# A two-helix minibinder against a bacterial cytochrome c domain

The surface covered by the binder lay on a bacterial cytochrome c domain-containing protein. It consisted of a helical face, where aromatic and aliphatic side chains were mixed with polar and charged ones, together with several neighboring loops. The binder was a chain of 63 residues that laid two helices across this surface.

Target sequence: MQRLNGMFGLAALGWVASFSALPAAAQALNERLQTCAACHGEDGNSKMEKIPSLAGQPEFFVLNQLVLMRENVRQVEQMMSFVKDLKDEEIQGLAQHYAGLKPMPTDETVDPALVKRGAELAQRLRCASCHGDGLEGREQMPRLARQRIDYMFEAMQAFRDNRRSGADTAMTAVIVGVSDQDLLALAHYASTK

Starting binder sequence: MSDEEEKEREEFKEDVMMPAWEAFLKFVREAKKELGGSDNEELIVELVKAFHDFLVELSMVLQ

The predicted pose of the binder on its target:
């Protein structure tokens, strides 16, 4: 009787199917990672002006930002074409990947006078109460430590001036009325953490 | 941070925030499935933003 070689036949078919699906899914995520790395760096540490480093960002922060951009809640012109077709599983995989990368110091020139000024301002504004004592980030609050100065400066200007779509009104409230010079000092300080 | 504070944050993350983020992803999928179409695009954006705003506020409970 040759209709079904139970253990032998079923096991072979099951393994072949699972094996084929796994390589295809892993290859799709790798292609997404290569696309992201073109701007954000192979190691998640950006060398491009105003393009943020993603290395060591909290998993929930990356996940949330990718969902907000894909759903057109947060509009970042340079990112929109790259995120619109991301599946939930790809977003989760990207968030896990970048959260596990080591943040490296920015390649930007750091001004020590601005660092000192920024340290005093960060204490008065209580940045650490949300971003952690080392500004490492947590949950949906991003890491500021070792982030690019030019990115942080522009992002804080956008928050202060209500130009950033999306959700993060808490940051707007924190930096309301803070001058550009002081925002730049904060960015220099945070980059050195 | 004391050991007790760190334990409270980890429990909050595990017991509250993780399930809330999973619910957020599910909400986004169901909203697009049920309301998908050109007439509802702005509504979906507003609903996703509202849910995300809630998650941000929830995450600050122990801050």
């Amino acid at each position: 009787m040759q209709r079904l070689n139970g253990m032998f036949g079923l096991a072979a078919l099951g393994w072949v199917a699972s094996f084929s699906a796994l390589p295809a899914a892993a290859q799709a995520l790798n292609e997404r990672l290569q696309t992201c790395a073109a701007c954000h760096g192979e190691d998640g540490n950006s060398k491009m002006e105003k393009i943020p480093s993603l290395a060591g960002q909290p998993e929930f922060f990356v996940l949330n930002q990718l969902v907000l951009m894909r759903e057109n809640v947060r509009q970042v012109e340079q990112m929109m074409s790259f995120v619109k077709d991301l599946k939930d599983e790809e977003i989760q995989g990207l968030a896990q990947h970048y959260a596990g990368l080591k943040p490296m110091p920015t390649d930007e020139t750091v001004d020590p006078a601005l660092v000192k000024r920024g340290a005093e301002l960060a204490q008065r504004l209580r940045c650490a109460s949300c971003h952690g004592d080392g500004l490492e980030g947590r949950e949906q609050m991003p890491r500021l430590a070792r982030q690019r100065i030019d990115y942080m400066f522009e992002a804080m200007q956008a928050f202060r001036d209500n130009r950033r779509s999306g959700a993060d009104t808490a940051m707007t409230a924190v930096i309301v009325g803070v001058s550009d010079q002081d925002l730049l000092a904060l960015a220099h300080y945070a980059s050195t953490k | 941070m004391s050991d007790e504070e760190e334990k409270e944050r980890e429990e909050f993350k595990e017991d509250v925030m993780m399930p809330a983020w999973e619910a957020f992803l599910k909400f986004v999928r169901e909203a697009k499935k049920e309301l998908g179409g050109s007439d509802n695009e702005e509504l979906i954006v507003e609903l996703v933003k509202a849910f995300h705003d809630f998650l941000v506020e929830l995450s600050m409970v122990l801050q």

All structures and binding outcomes described here were predicted by computer, and none was measured. Each design carried one mutation and was compared with the template, meaning the best design up to that point.

## The target's acidic side chains and the binder's tail

When arginine 29 in the binder's first helix was mutated to valine, the design was predicted to bind far worse. Arg29 had rested against the target's Asp88 and formed a salt bridge with it, whereas the valine design could not be placed reliably on the target. Valine is short, uncharged and branched close to the backbone, which makes it a poorer helix former. The loss of charge, reach or helical stability may each have contributed, and the starting design remained the template.

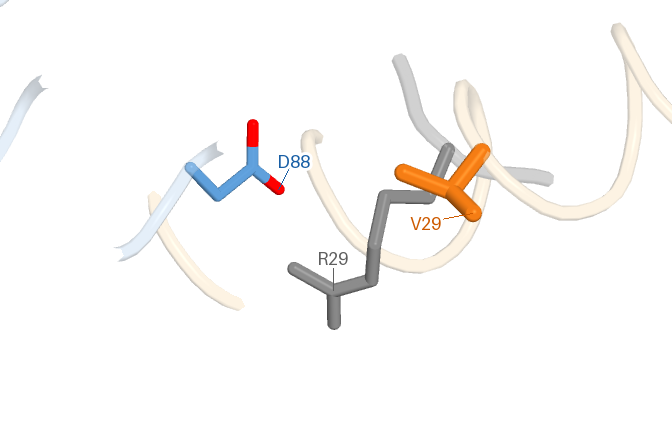
Arginine 29 to valine, overlaid on the template's pose near the target's Asp88, with the old side chain in gray, the new one in orange and the target residue in blue. Dashes in these pictures mark polar contacts in a single prediction; some don't hold up in repeat predictions, and the text doesn't count them.

Changing valine 48 to lysine, in the second helix, seemed to hurt predicted binding severely. Val48 had nestled against the target's Glu71 and Val73, and no dependable arrangement of the complex emerged with lysine. A nearby glutamate might look like a natural partner for a positive charge, but a salt bridge needs suitable geometry. The long, charged side chain probably fitted poorly in a space that suited a compact nonpolar one, and Val48 was kept.

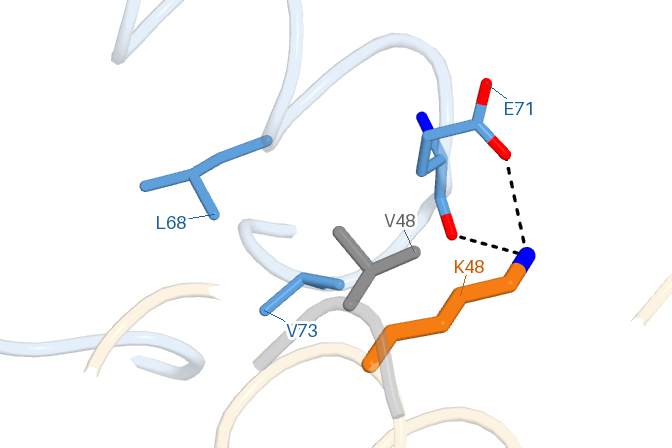
Valine 48 to lysine, shown with the target's Leu68, Glu71 and Val73.

With glutamine 63 mutated to methionine at the binder's C terminus, predicted binding stayed about where it was. The glutamine had only grazed the target's Ser129, Cys130, Arg138 and Met141, while methionine settled against Cys130 and Met141. Chain ends are often mobile, which may explain why closer nonpolar contact brought no clear benefit. The mutation was not carried forward.

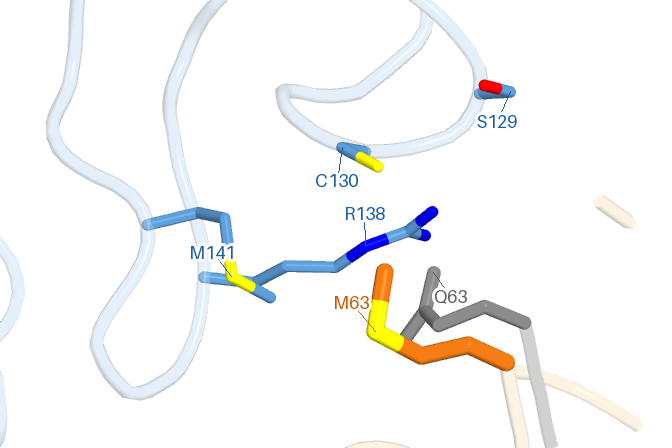
Glutamine 63 to methionine, shown with the target's Ser129, Cys130, Arg138 and Met141.

## The target's helical face and the adjoining loop

In terms of predicted binding, leucine 25 to tyrosine was a step backward from the template. From the first helix, Leu25 had lain against the target's Leu63 and Gln92, but the position of the tyrosine design was uncertain. Tyrosine brings a larger, rigid ring tipped with a hydroxyl group, and it plausibly matched this surface less well than an aliphatic side chain did. Leucine was retained.

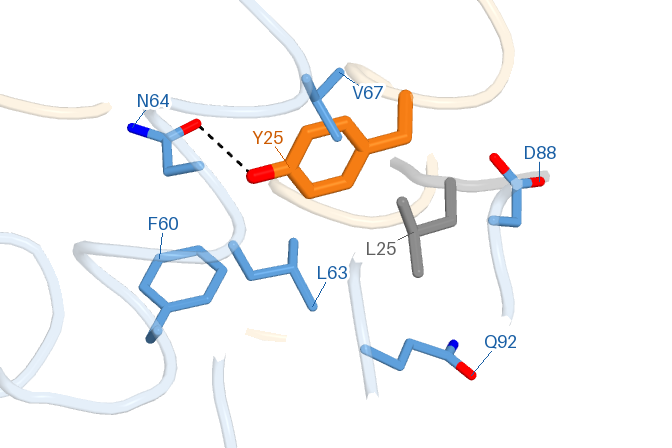
Leucine 25 to tyrosine, shown with the target's Phe60, Leu63, Asn64, Val67, Asp88 and Gln92.

For the binder carrying lysine 49 to arginine, the modelled association was on par with that of the template. Both side chains reached from the second helix to the target's loop residue Val73, although elsewhere the binder's Trp21 lost its contact with the target's Asn64. Lysine and arginine each offer a hydrocarbon stem ending in a positive charge, so they probably served in the same way. The template was unchanged.

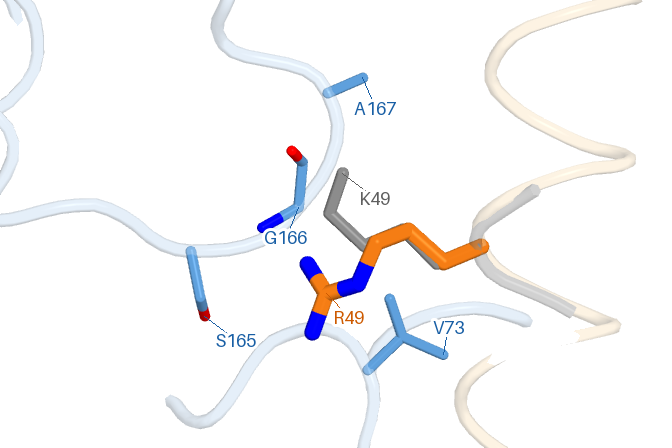
Lysine 49 to arginine, shown with the target's Val73, Ser165, Gly166 and Ala167.

When valine 28 was mutated to histidine, the binder was expected to bind much more weakly. Val28, in the first helix, had sat against the target's Glu71, and the histidine design found no convincing placement. The methylene groups of a glutamate can support a small hydrophobic neighbor, and a wider, polar imidazole ring may have disrupted that fit. Valine stayed in place.

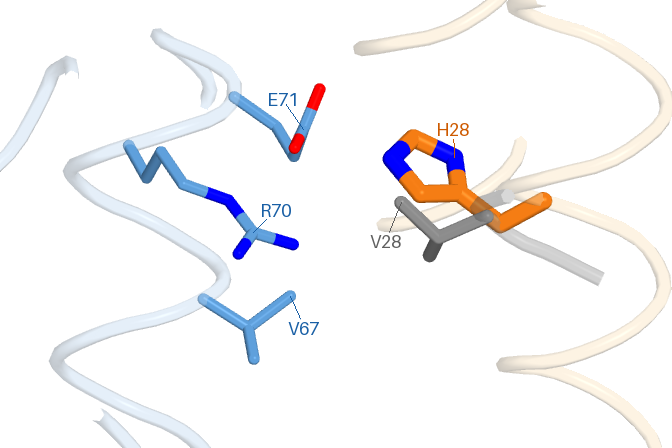
Valine 28 to histidine, overlaid on the template's pose with the target's Val67, Arg70 and Glu71.

## Around the target's Phe60 and Val73

The change of methionine 18 to glutamine seemed to do nothing appreciable to predicted binding. At this first-helix position, both side chains leaned on the target's Phe60. Contacts also appeared between the binder's Lys49 and the target's Ala167, and between the binder's Val56 and the target's Gln140, without a net advantage. Glutamine is similar to methionine in length, which suggested that the position could tolerate a polar tip. Met18 remained in the template.

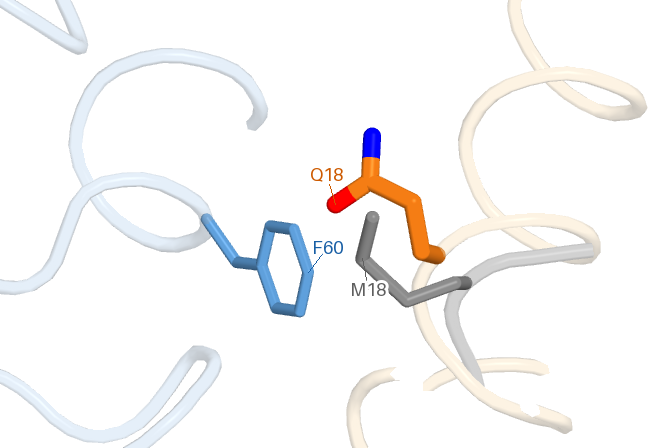
Methionine 18 to glutamine, shown with the target's Phe60.

With lysine 13 mutated to histidine, predicted binding went up. Lys13, in the first helix, had touched the target's Phe60 and Glu139, and histidine kept both contacts while adding a hydrogen bond to Glu139. The binder's Met17 also came against that glutamate, while its His52 lost contact with the target's Asn64.

An imidazole ring can lie against an aromatic neighbor and donate a hydrogen bond at once, and this combination probably suited the site. Lysine, despite its complementary charge, had formed no salt bridge there. The His13 design became the template.

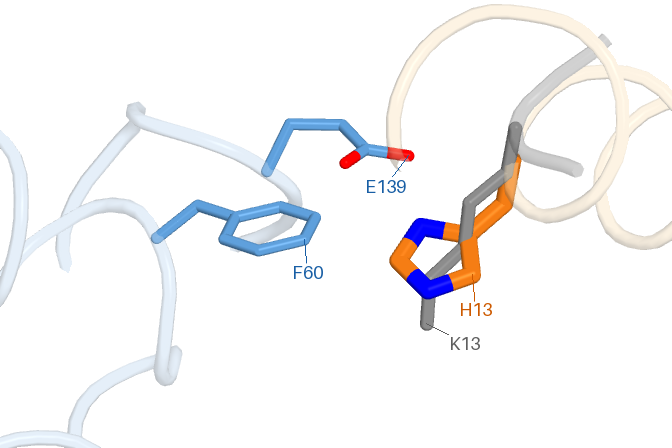
Lysine 13 to histidine, shown with the target's Phe60 and Glu139.

In terms of computed binding, lysine 49 to methionine was a large step backward from the new template. Lys49 had lain against the target's Val73, and the methionine design gave no trustworthy bound structure. That contact did not explain the result, since methionine should be a reasonable partner for valine. Because arginine had been tolerated, a positive charge or at least a polar tip may have mattered here. Lysine was kept.

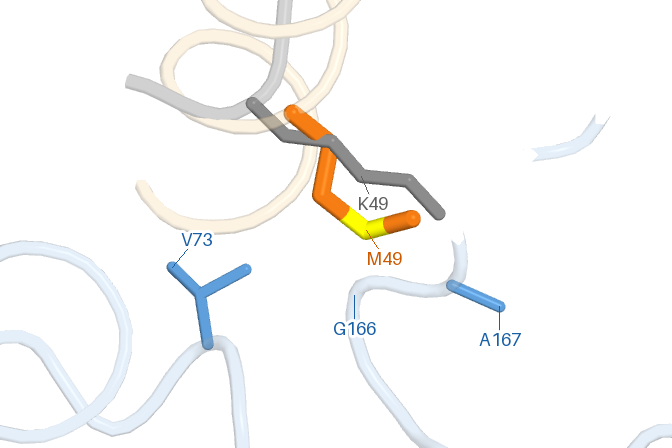
Lysine 49 to methionine, shown with the target's Val73, Gly166 and Ala167.

For the binder carrying methionine 18 to lysine, association was predicted to be favored over that of the template. Lysine rested on the target's Phe60 just as methionine had, so the contacts offered no direct explanation. Since neutral glutamine had made little difference on the earlier template, the charge may have helped, perhaps through attraction to the aromatic ring or through longer-range electrostatics. Lys18 joined His13 in the template.

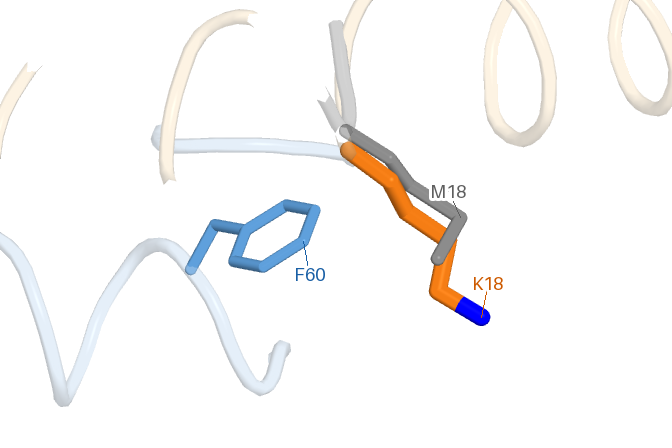
Methionine 18 to lysine, shown with the target's Phe60.

## Along the binder's first helix

When lysine 32 was mutated to asparagine, the design was predicted to bind far less well. Lys32 had lain along the target's Glu71 and formed a salt bridge with it, despite being close to the positive charge of the target's Arg70. With asparagine, the binder could not be positioned with any certainty. The short, neutral amide could not replace the ion pair, whose value apparently outweighed any repulsion from Arg70. The lysine was retained.

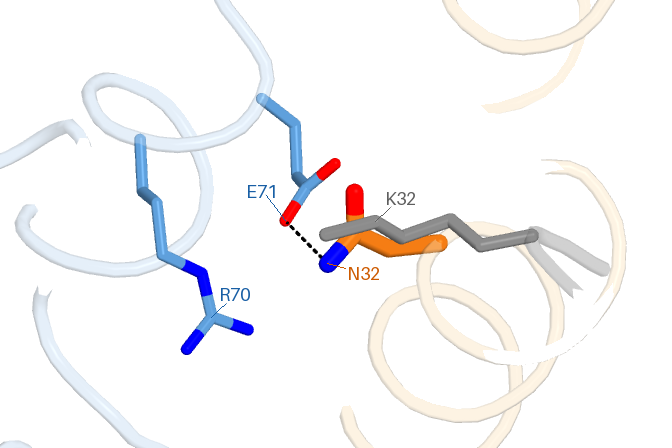
Lysine 32 to asparagine, shown with the target's Arg70 and Glu71.

The change of leucine 25 to asparagine seemed to do great harm to modelled binding. Where Leu25 had met the target's Leu63 and Gln92, the new design yielded no reliable contacts to examine. Asparagine is close to leucine in shape but polar, and is costly to bury against a hydrophobic partner. Together with the tyrosine design, this suggested a preference for a medium-sized aliphatic side chain, and leucine again stayed.

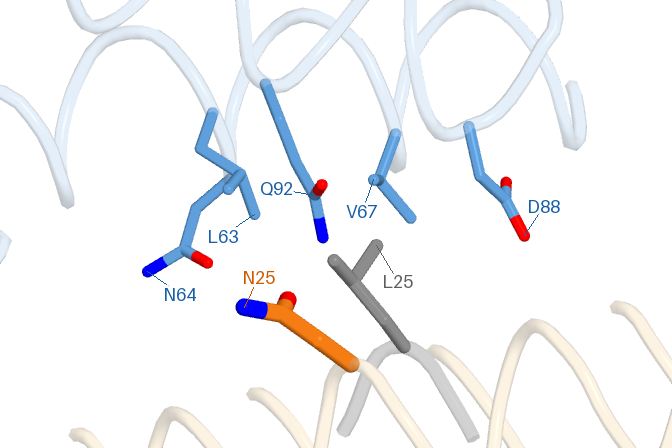
Leucine 25 to asparagine, shown with the target's Leu63, Asn64, Val67, Asp88 and Gln92.

With tryptophan 21 mutated to valine, predicted binding rose sharply. In the template, Trp21 had spread across the target's Phe60, Leu63, Asn64 and Gln140, whereas valine touched only the hydrophobic Phe60 and Leu63. Elsewhere, the binder's Arg9, Met17 and Phe24 gained contacts with the target's Arg138, Phe60 and Asn64, respectively, and a hydrogen bond from the binder's Ser59 to the target's Gln140 was lost.

The bulky indole may have propped the first helix away from the surface, so that a smaller side chain let its neighbors settle. A residue with many contacts of its own can still hinder the interface around it. Val21 was carried forward.

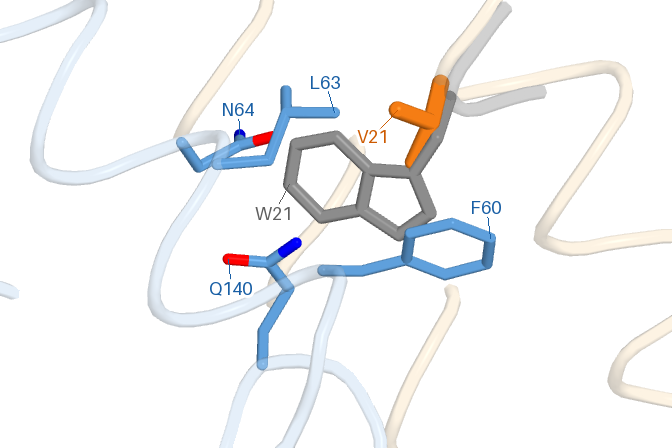
Tryptophan 21 to valine, shown with the target's Phe60, Leu63, Asn64 and Gln140.

In terms of predicted binding, arginine 29 to lysine was neither a gain nor a loss. Arg29 had formed a salt bridge with the target's Asp88, which lysine only brushed. A close ion pair therefore appeared dispensable in this template. The earlier penalty for valine more likely reflected the loss of a long, positive, helix-favoring side chain than of one precise bond. Arginine was kept.

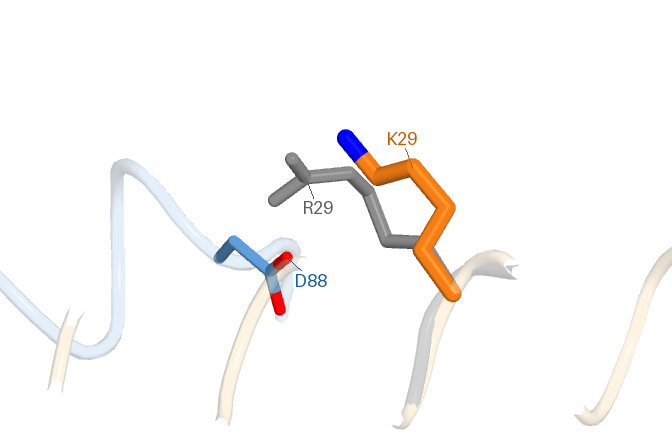
Arginine 29 to lysine, shown with the target's Asp88.

## The binder's C terminus

For the binder carrying glutamine 63 to lysine, the computed association was about level with that of the template. In this template the glutamine had rested on the target's Cys130, while lysine made only glancing contact with the target's Ser129 and Arg138. The binder's neighboring Leu62 gained a backbone hydrogen bond to that arginine. As with methionine, rearranging the terminal contacts seemed to matter little, and the mutation was not adopted.

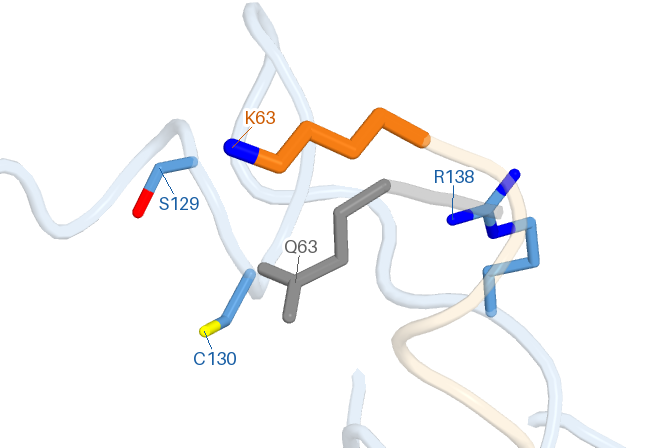
Glutamine 63 to lysine, shown with the target's Ser129, Cys130 and Arg138.

## The interface as a whole

The best design in the series combined lysine 13 to histidine, methionine 18 to lysine and tryptophan 21 to valine. It was predicted to bind far better than the starting design, and its interface was modelled with confidence.

Final binder sequence: MSDEEEKEREEFHEDVMKPAVEAFLKFVREAKKELGGSDNEELIVELVKAFHDFLVELSMVLQ

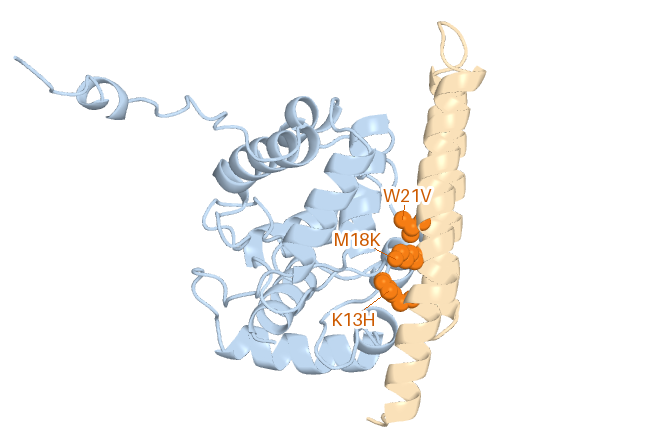
The whole final complex, with the target in pale blue, the binder in pale orange and the side chains that differ from the start as orange spheres.

Along the binder's first helix, the predictions favored modest aliphatic side chains against the target's helical face: valine at 21 on Phe60 and Leu63, leucine at 25 on Leu63 and Gln92, and valine at 28 on Glu71. To one side of these, they favored histidine at 13, hydrogen bonded to the target's Glu139, and lysine at 18 beside the target's Phe60. To the other, they favored long, positive side chains at 29 and 32, facing the target's Asp88 and Glu71.

On the second helix, they favored a compact valine at 48 and lysine or arginine at 49, both against the target's Val73. The binder's Met17, Phe24, Val45, His52, Val56, Ser59 and Met60 also lined the final interface but were never varied, while its terminal position 63 accepted both replacements tried.

The choices the predictions disfavored in the binder were bulky rings at 21, 25 or 28, a polar amide at 25, lysine at 48, and the neutral replacements tried at 29, 32 and 49.